# Designing a minibinder against a Microvirga response regulator

The target was a response regulator from Microvirga.

Target sequence: MSDPSRPYDLRTVLVAEDDAIIGFDITDALEAAGYAILGPAGSCSDAFAWLENSPPDIAILDAMLQDGPCTELARELQNRAIPFIIYSGRSHKEFAAEFECTKWLEKPSAHEDLITALDQLLARHRDAAPAFPLSTVAAIR

Starting binder sequence: PSKEMELRREMRKILKEALKENGGEFDYKTFDYVREEALKLLEEYGSDLKEVFIEFINALKKYLEKQ

Structure prediction before any mutation:
């Protein structure tokens, strides 16, 4: 417990976005809000590599990436019980509805709306988490 | 944070400032500037982080190729 600003609740976000400018812009905004970022990954294959090396607490997925739709990536996140946001144009809204513990957010959205969506989804997912109070978790490390 | 995370952050800072100076537009001139400044950072941070630099530059190249 030498750094109270690095607690167990430091939350990591995998960002899968094929537009580098959008991806870097999202990364900057989320880091400023206190998130740690994996990526941004421009392809499903790169996103899978990040996922295998360091599993995130939550993900933001574009519906279409450099190597195709994010369908298999989204299914894998669901299999691992990792919540995610589909951040895409309106034409992909119904795609997001096919997954549990998911939220769709329409591009473009203000960074504040994206951060709020992440916070809300994490809060819902955390409510189902194991019953380890924060003081106990800090002692375990 | 790791030197890797610091380099990534500094390169994004260069990009953000360059976009601001160019009215939010990312063109080949802006890419050339960002690449040269990021290369200077890599030289300061060390060649063992070359892959981080290449990853960043390639993402920007792909953006330009889609324009």
């Amino acid at each position: 417990m030498s750094d109270p600003s690095r607690p167990y609740d430091l939350r990591t976000v995998l960002v899968a976005e094929d537009d580098a400018i959008i991806g870097f812009d999202i990364t900057d905004a989320l880091e400023a809000a206190g998130y740690a970022i994996l990526g941004p990954a421009g392809s499903c294959s790169d996103a899978f590599a990040w996922l295998e090396n360091s599993p995130p607490d939550i993900a933001i997925l574009d519906a279409m990436l450099q190597d195709g739709p994010c369908t298999e990536l989204a299914r894998e996140l669901q299999n691992r019980a990792i919540p995610f946001i589909i951040y895409s144009g309106r034409s992909h809204k119904e795609f997001a509805a096919e997954f549990e513990c998911t939220k769709w957010l329409e591009k473009p959205s203000a960074h504040e709306d994206l951060i709020t969506a992440l916070d809300q989804l994490l809060a819902r997912h955390r409510d189902a988490a194991p019953a380890f109070p924060l003081s106990t978790v800090a002692a375990i490390r | 944070p790791s030197k890797e995370m610091e380099l990534r952050r500094e390169m994004r800072k260069i990009l953000k400032e360059a976009l601001k100076e160019n009215g939010g537009e990312f063109d080949y001139k802006t890419f050339d500037y960002v690449r040269e400044e990021a290369l200077k950072l890599l030289e300061e941070y060390g060649s063992d982080l070359k892959e981080v630099f290449i990853e960043f530059i390639n993402a920007l190249k792909k953006y330009l190729e889609k324009q």

All structures and outcomes here were predicted by computation, and none was measured in an assay.

## Helices 1 and 3 against target E31 and F24

Round 1 made the substitution R9H in binder helix 1 and was predicted to weaken binding. Arginine had formed a salt bridge with target E31, whereas histidine made a hydrogen bond. Being shorter and mostly uncharged, histidine probably offered the carboxylate less attraction. The starting design remained the parent, the best design so far.

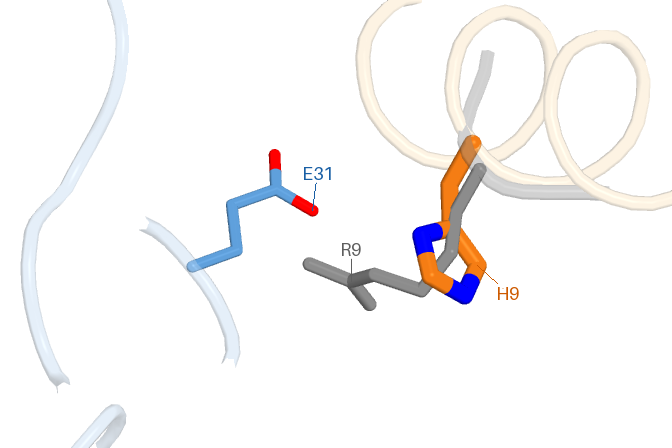
R9H beside target E31, with the old side chain in gray, the new one in orange and the target in blue. Only one of the repeated predictions is pictured each time, with dashes for its possible hydrogen bonds; only those that persist from model to model count as bonds in the text.

In round 2, E4P+E55M+A59L lowered computed binding. Position 4, in helix 1, had no lasting target contact before or after. On helix 3, M55 gained a contact with target W50, and L59 reached target P40 as well as F24. The added nonpolar contacts did not explain the decline, and no single substitution could be blamed.

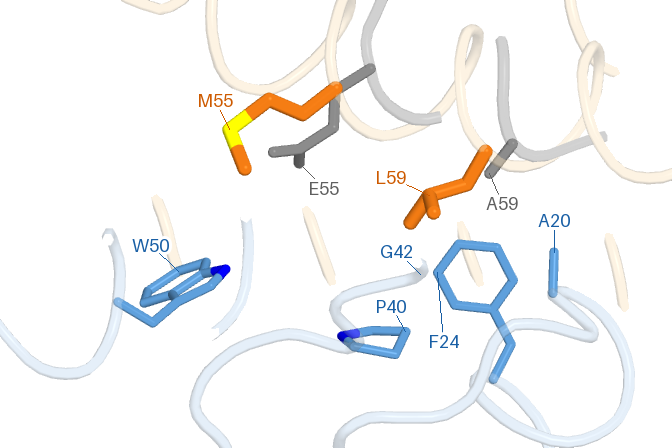
A59L and E55M with target A20, F24, P40, G42 and W50.

Round 3 tried L15F+I57V, which was predicted to impair binding severely. L15 in helix 1 had rested against target I21 and F24, while I57 in helix 3 had no regular partner on the target. The variant could not be placed reliably, leaving the effects of the larger ring and the smaller valine unresolved.

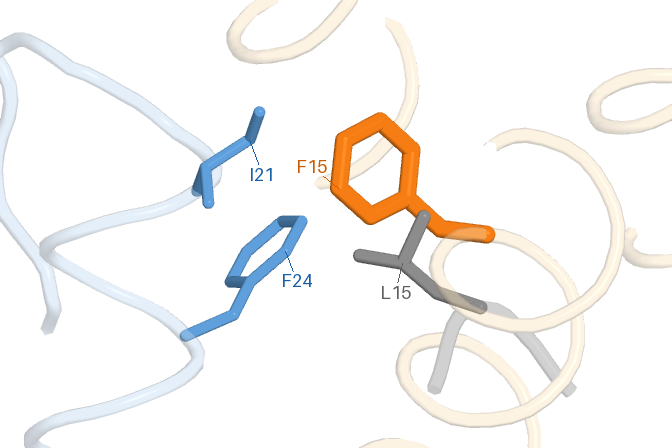
L15F with target I21 and F24.

With A59L alone, in round 4, computed binding fell sharply. Alanine had sat against target F24, and the leucine variant had no dependable bound arrangement. The extra bulk may have been hard to accommodate among the starting design's other side chains, although the same leucine had found a place in round 2.

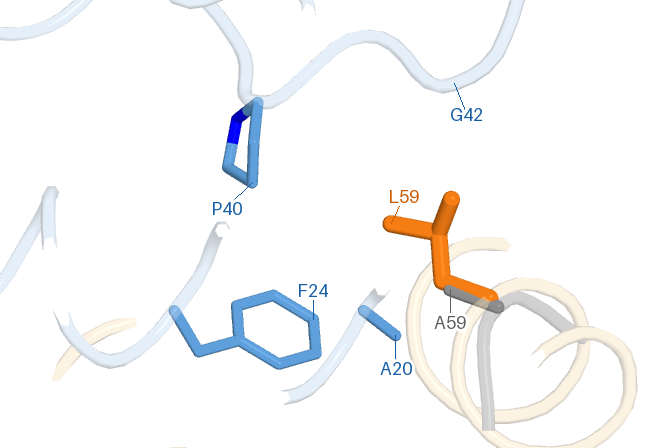
A59L, overlaid on the parent's pose, with target A20, F24, P40 and G42.

## Helix 3 and the target loops at D18 and Q66

Round 5 paired R9K+K62Y and was predicted to weaken binding greatly. In the parent, R9 had bridged to target E31, and K62 in helix 3 had lain against target Q66 and hydrogen-bonded to it. Both polar contacts were altered at once, and the resulting complex was too uncertain to show which change mattered.

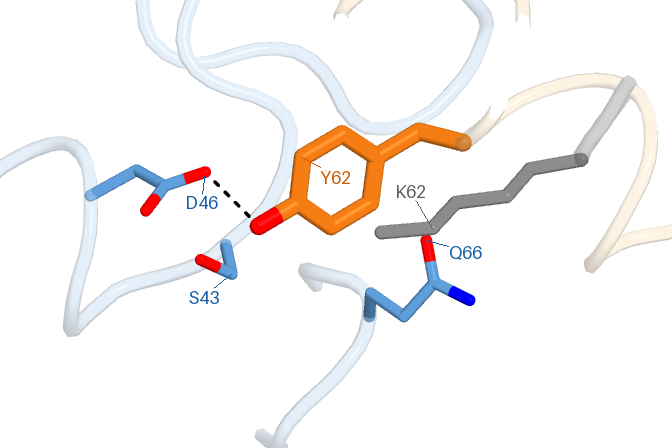
K62Y with target S43, D46 and Q66.

Round 6 combined R9K+Y63T+K66N and was predicted to improve binding. Y63 had leaned on target D19 and I21, whereas the smaller T63 hydrogen-bonded to the backbone of target A20. K9 only grazed target E31 and N66 let go of target D18, so both salt bridges disappeared, as did the hydrogen bond from K62 to target Q66. Threonine may have let helix 3 sit more snugly, but its contribution was not isolated. All three substitutions were carried forward.

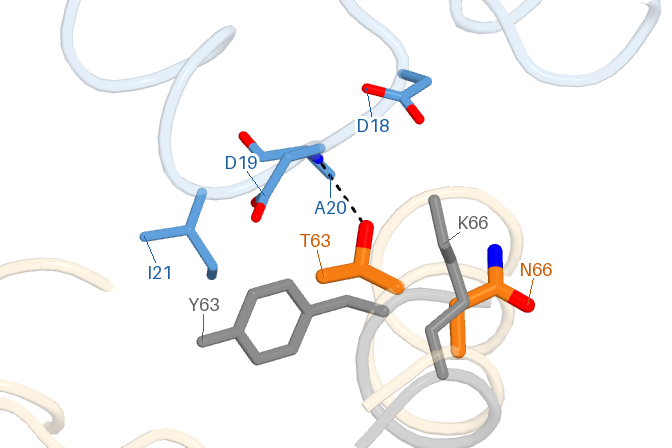
Y63T and K66N with target D18, D19, A20 and I21.

In round 7, K62Y alone raised computed binding. Lysine had by now been only brushing target Q66, whereas tyrosine lay against both Q66 and D18. A broad ring with a polar tip plausibly covered these loops better than a flexible chain. Y62 joined the parent. This design differed from the round 5 variant only by T63 and N66, showing how much the neighbors mattered.

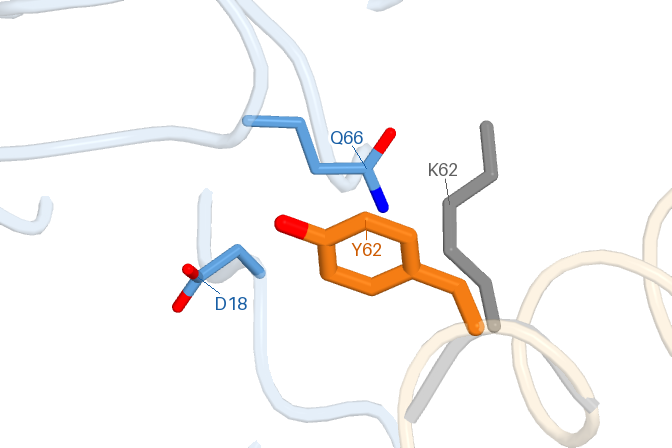
K62Y with target D18 and Q66.

## The nonpolar surface at target I21, F24 and W50, and its acidic border

Round 8 tested L15F, which was predicted to be neutral. Phenylalanine covered target I21 and F24 as leucine had, suggesting that either hydrophobic shape fitted. Elsewhere, Y62 gained a hydrogen bond to target D18 and T63 met target I21, but binder E55 approached the like-charged target D46, perhaps offsetting those gains. The parent kept L15.

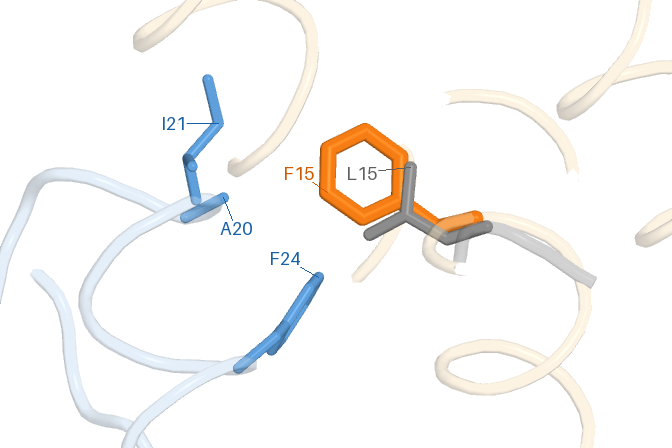
L15F with target A20, I21 and F24.

R8M, in round 9, was predicted to be deleterious. Both side chains at this helix 1 position lay against target W50. Binder E4, M5 and K9 picked up contacts with target W50, L38 and E31, respectively, but R12 lost its salt bridge to target D28, and L19 left target I21. The helix may have shifted toward less useful contacts.

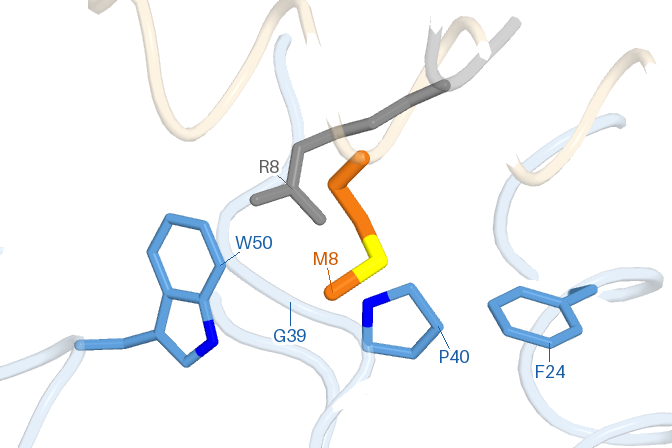
R8M with target F24, G39, P40 and W50.

Round 10 introduced L15N+Y62E, and computed binding dropped steeply. The polar N15 scarcely reached target I21 and F24, which leucine had covered. E62 stayed against target Q66 but lost D18. Poorer hydrophobic burial and a negative charge near an acidic loop were both plausible causes.

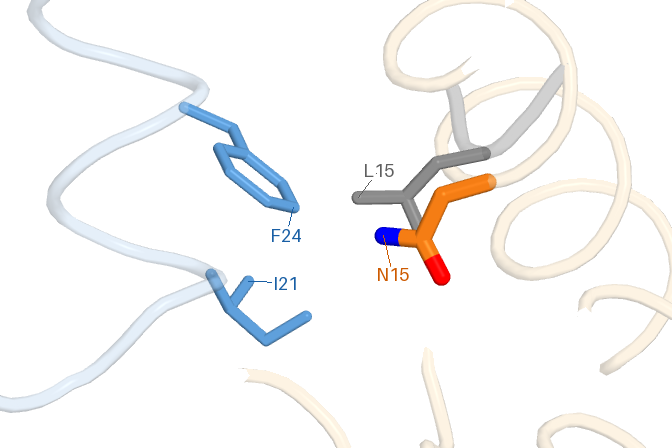
L15N with target I21 and F24.

In round 11, R12K+L19N was predicted to impair binding greatly. On helix 1, R12 had lain across target F24 and T27 while forming salt bridges with D28 and E31, and L19 had touched target I21. No trustworthy complex emerged. Lysine lacks arginine's broad, forked tip, and asparagine is a poor partner for isoleucine, so either could have contributed.

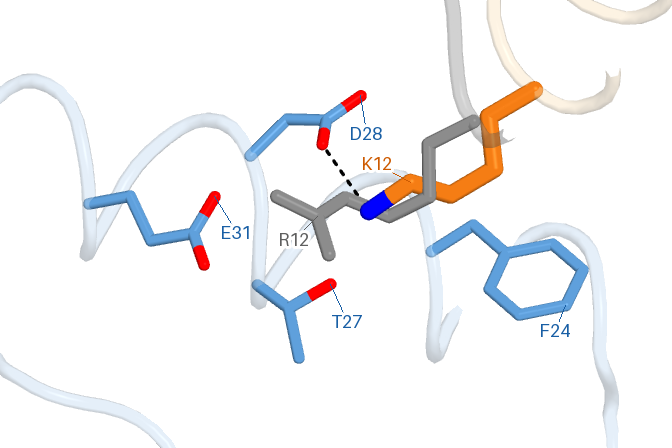
R12K with target F24, T27, D28 and E31.

Round 12 brought K9F+F26W, and computed binding went down. F9 settled on target D28, replacing lysine's glancing contact with target E31. In the binder's loop, F26 had touched target I21, but the larger W26 found no stable partner. Binder K16 gained a salt bridge to target D28, while T63 lost target D19. The losses apparently outweighed the gains.

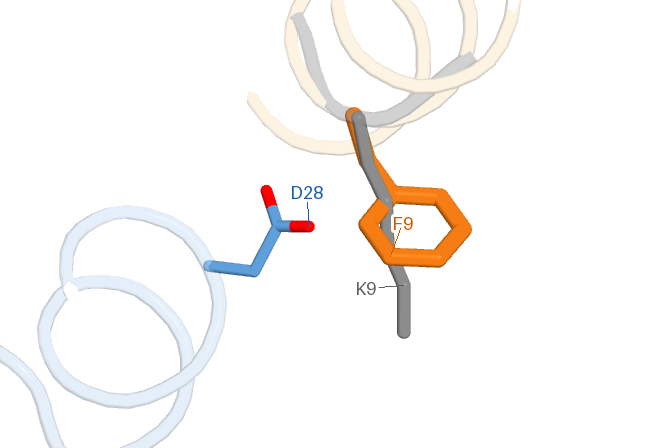
K9F near target D28, with the parent overlaid on the variant's pose.

R8L, in round 13, was predicted to weaken binding. Leucine failed to hold target W50, and binder R12 lost contact with target T27. Together with round 9, this suggested that arginine's reach and charge, well suited to a tryptophan ring, served this parent better than a nonpolar chain.

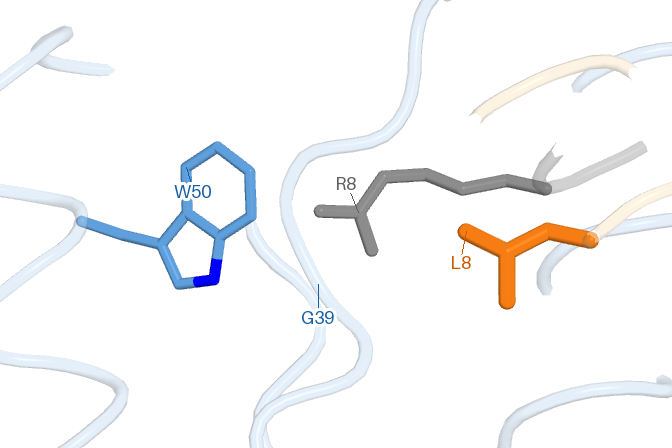
R8L with target G39 and W50.

Round 14 made L19V+L60R+Y62E, predicted to be strongly deleterious. L19 had contacted target I21, L60 on helix 3 had contacted target F24, and Y62 had covered target D18 and Q66. The variant's placement was unreliable. Shortening one hydrophobic side chain, putting a charge against F24 and bringing an acid near D18 were all possible liabilities.

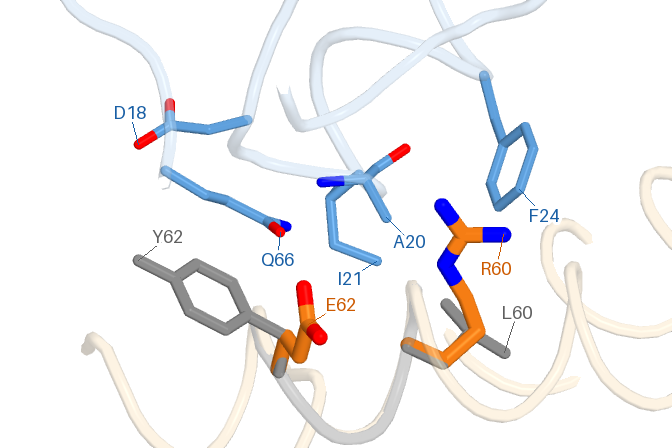
Y62E and L60R, overlaid on the parent's pose, with target D18, A20, I21, F24 and Q66.

## Both helices around target A20, F24 and P40

Round 15 tried L15F+A59L, which was predicted to strengthen binding. F15 stayed on target I21 and F24. Where A59 had merely skimmed target A20, L59 fitted against D18, A20, F24 and P40. Binder K16 also gained salt bridges to target D25 and D28, although F26 loosened from target I21. The pair entered the parent.

L15F alone had been neutral in the same background, so the gain seemed to need L59, by itself or together with F15. The substitutions acquired since round 4 may have made room for it.

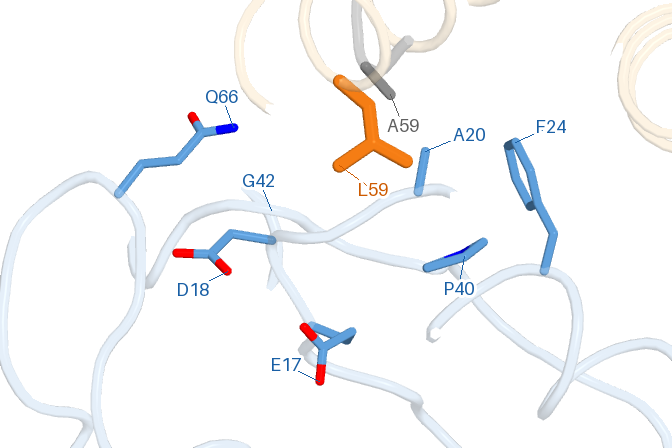
A59L with target E17, D18, A20, F24, P40, G42 and Q66.

With R12K+K16D+L59F, in round 16, computed binding plunged. R12 and K16 had together engaged target D25, D28 and E31, and L59 had filled the space by target P40. No credible bound structure was obtained. Aspartate would be expected to repel those acids, but the loss of arginine or crowding by F59 could also have been responsible.

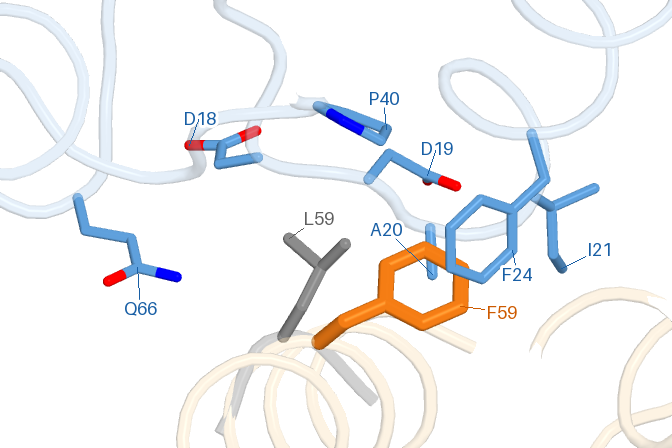
L59F, overlaid on the parent's pose, with target D18, D19, A20, I21, F24, P40 and Q66.

In round 17, E4P+R8M left computed binding about level. P4 rested on target W50, which E4 had hardly reached, while M8 kept only light contact with target G39, P40 and W50. Binder M5 and K9 gained contacts, and K16, L19 and T63 lost some. Proline may have compensated for the missing arginine, though the parent had also changed since round 9. Neither substitution was kept.

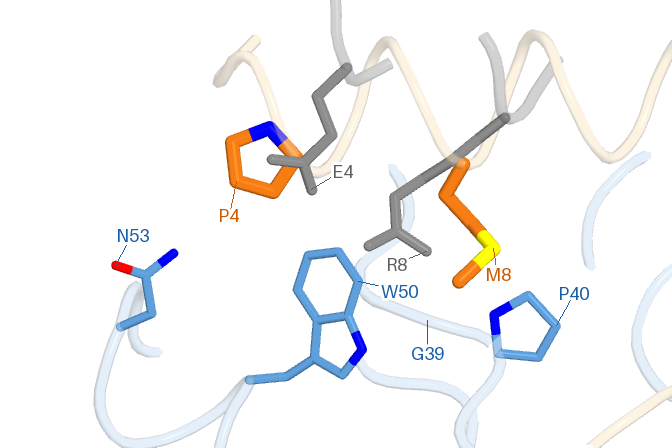
R8M and E4P with target G39, P40, W50 and N53.

Round 18 tested F26Y+L60A and was predicted to be neutral. Y26 restored the loop's contact with target I21, whereas A60 gave up leucine's contact with target F24 and only grazed target A20. A gain and a loss may have cancelled, and the parent stayed unchanged.

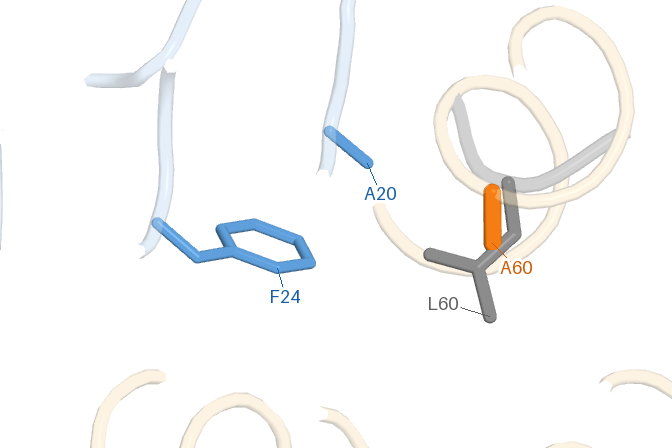
L60A with target A20 and F24.

## The whole interface

The best design came from round 15 and carried R9K+L15F+A59L+K62Y+Y63T+K66N. It was predicted to bind far better than the starting design, with a confidently modelled interface.

Final binder sequence: PSKEMELRKEMRKIFKEALKENGGEFDYKTFDYVREEALKLLEEYGSDLKEVFIEFINLLKYTLENQ

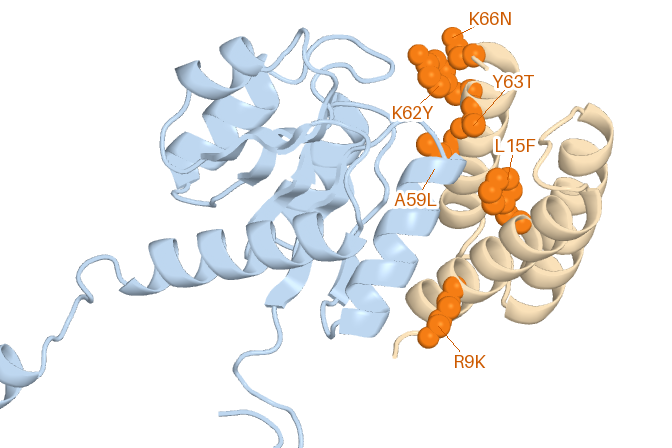
The final complex, with the target in pale blue, the binder in pale orange and the side chains that differ from the start as orange spheres.

The predictions favored a hydrophobic cover over target I21 and F24, supplied by binder F15, L19, F56, L59 and L60. Position 15 accepted leucine or phenylalanine, while leucine at 59 helped only alongside F15 and the earlier retained substitutions.

Around that core they favored long, positive side chains: R12 for target D28 and E31, K16 for target D25 and D28, and R8 against target W50. Near target D18, A20 and Q66, they favored tyrosine at 62 together with a small hydrogen-bonding threonine at 63.

The changes to avoid, by these predictions, were a lone nonpolar replacement of R8, polar or charged residues at 15, 19 or 60, acids at 16 or 62, and lysine at 12. Only the first was tested in isolation, so the others remained inferences from combined substitutions.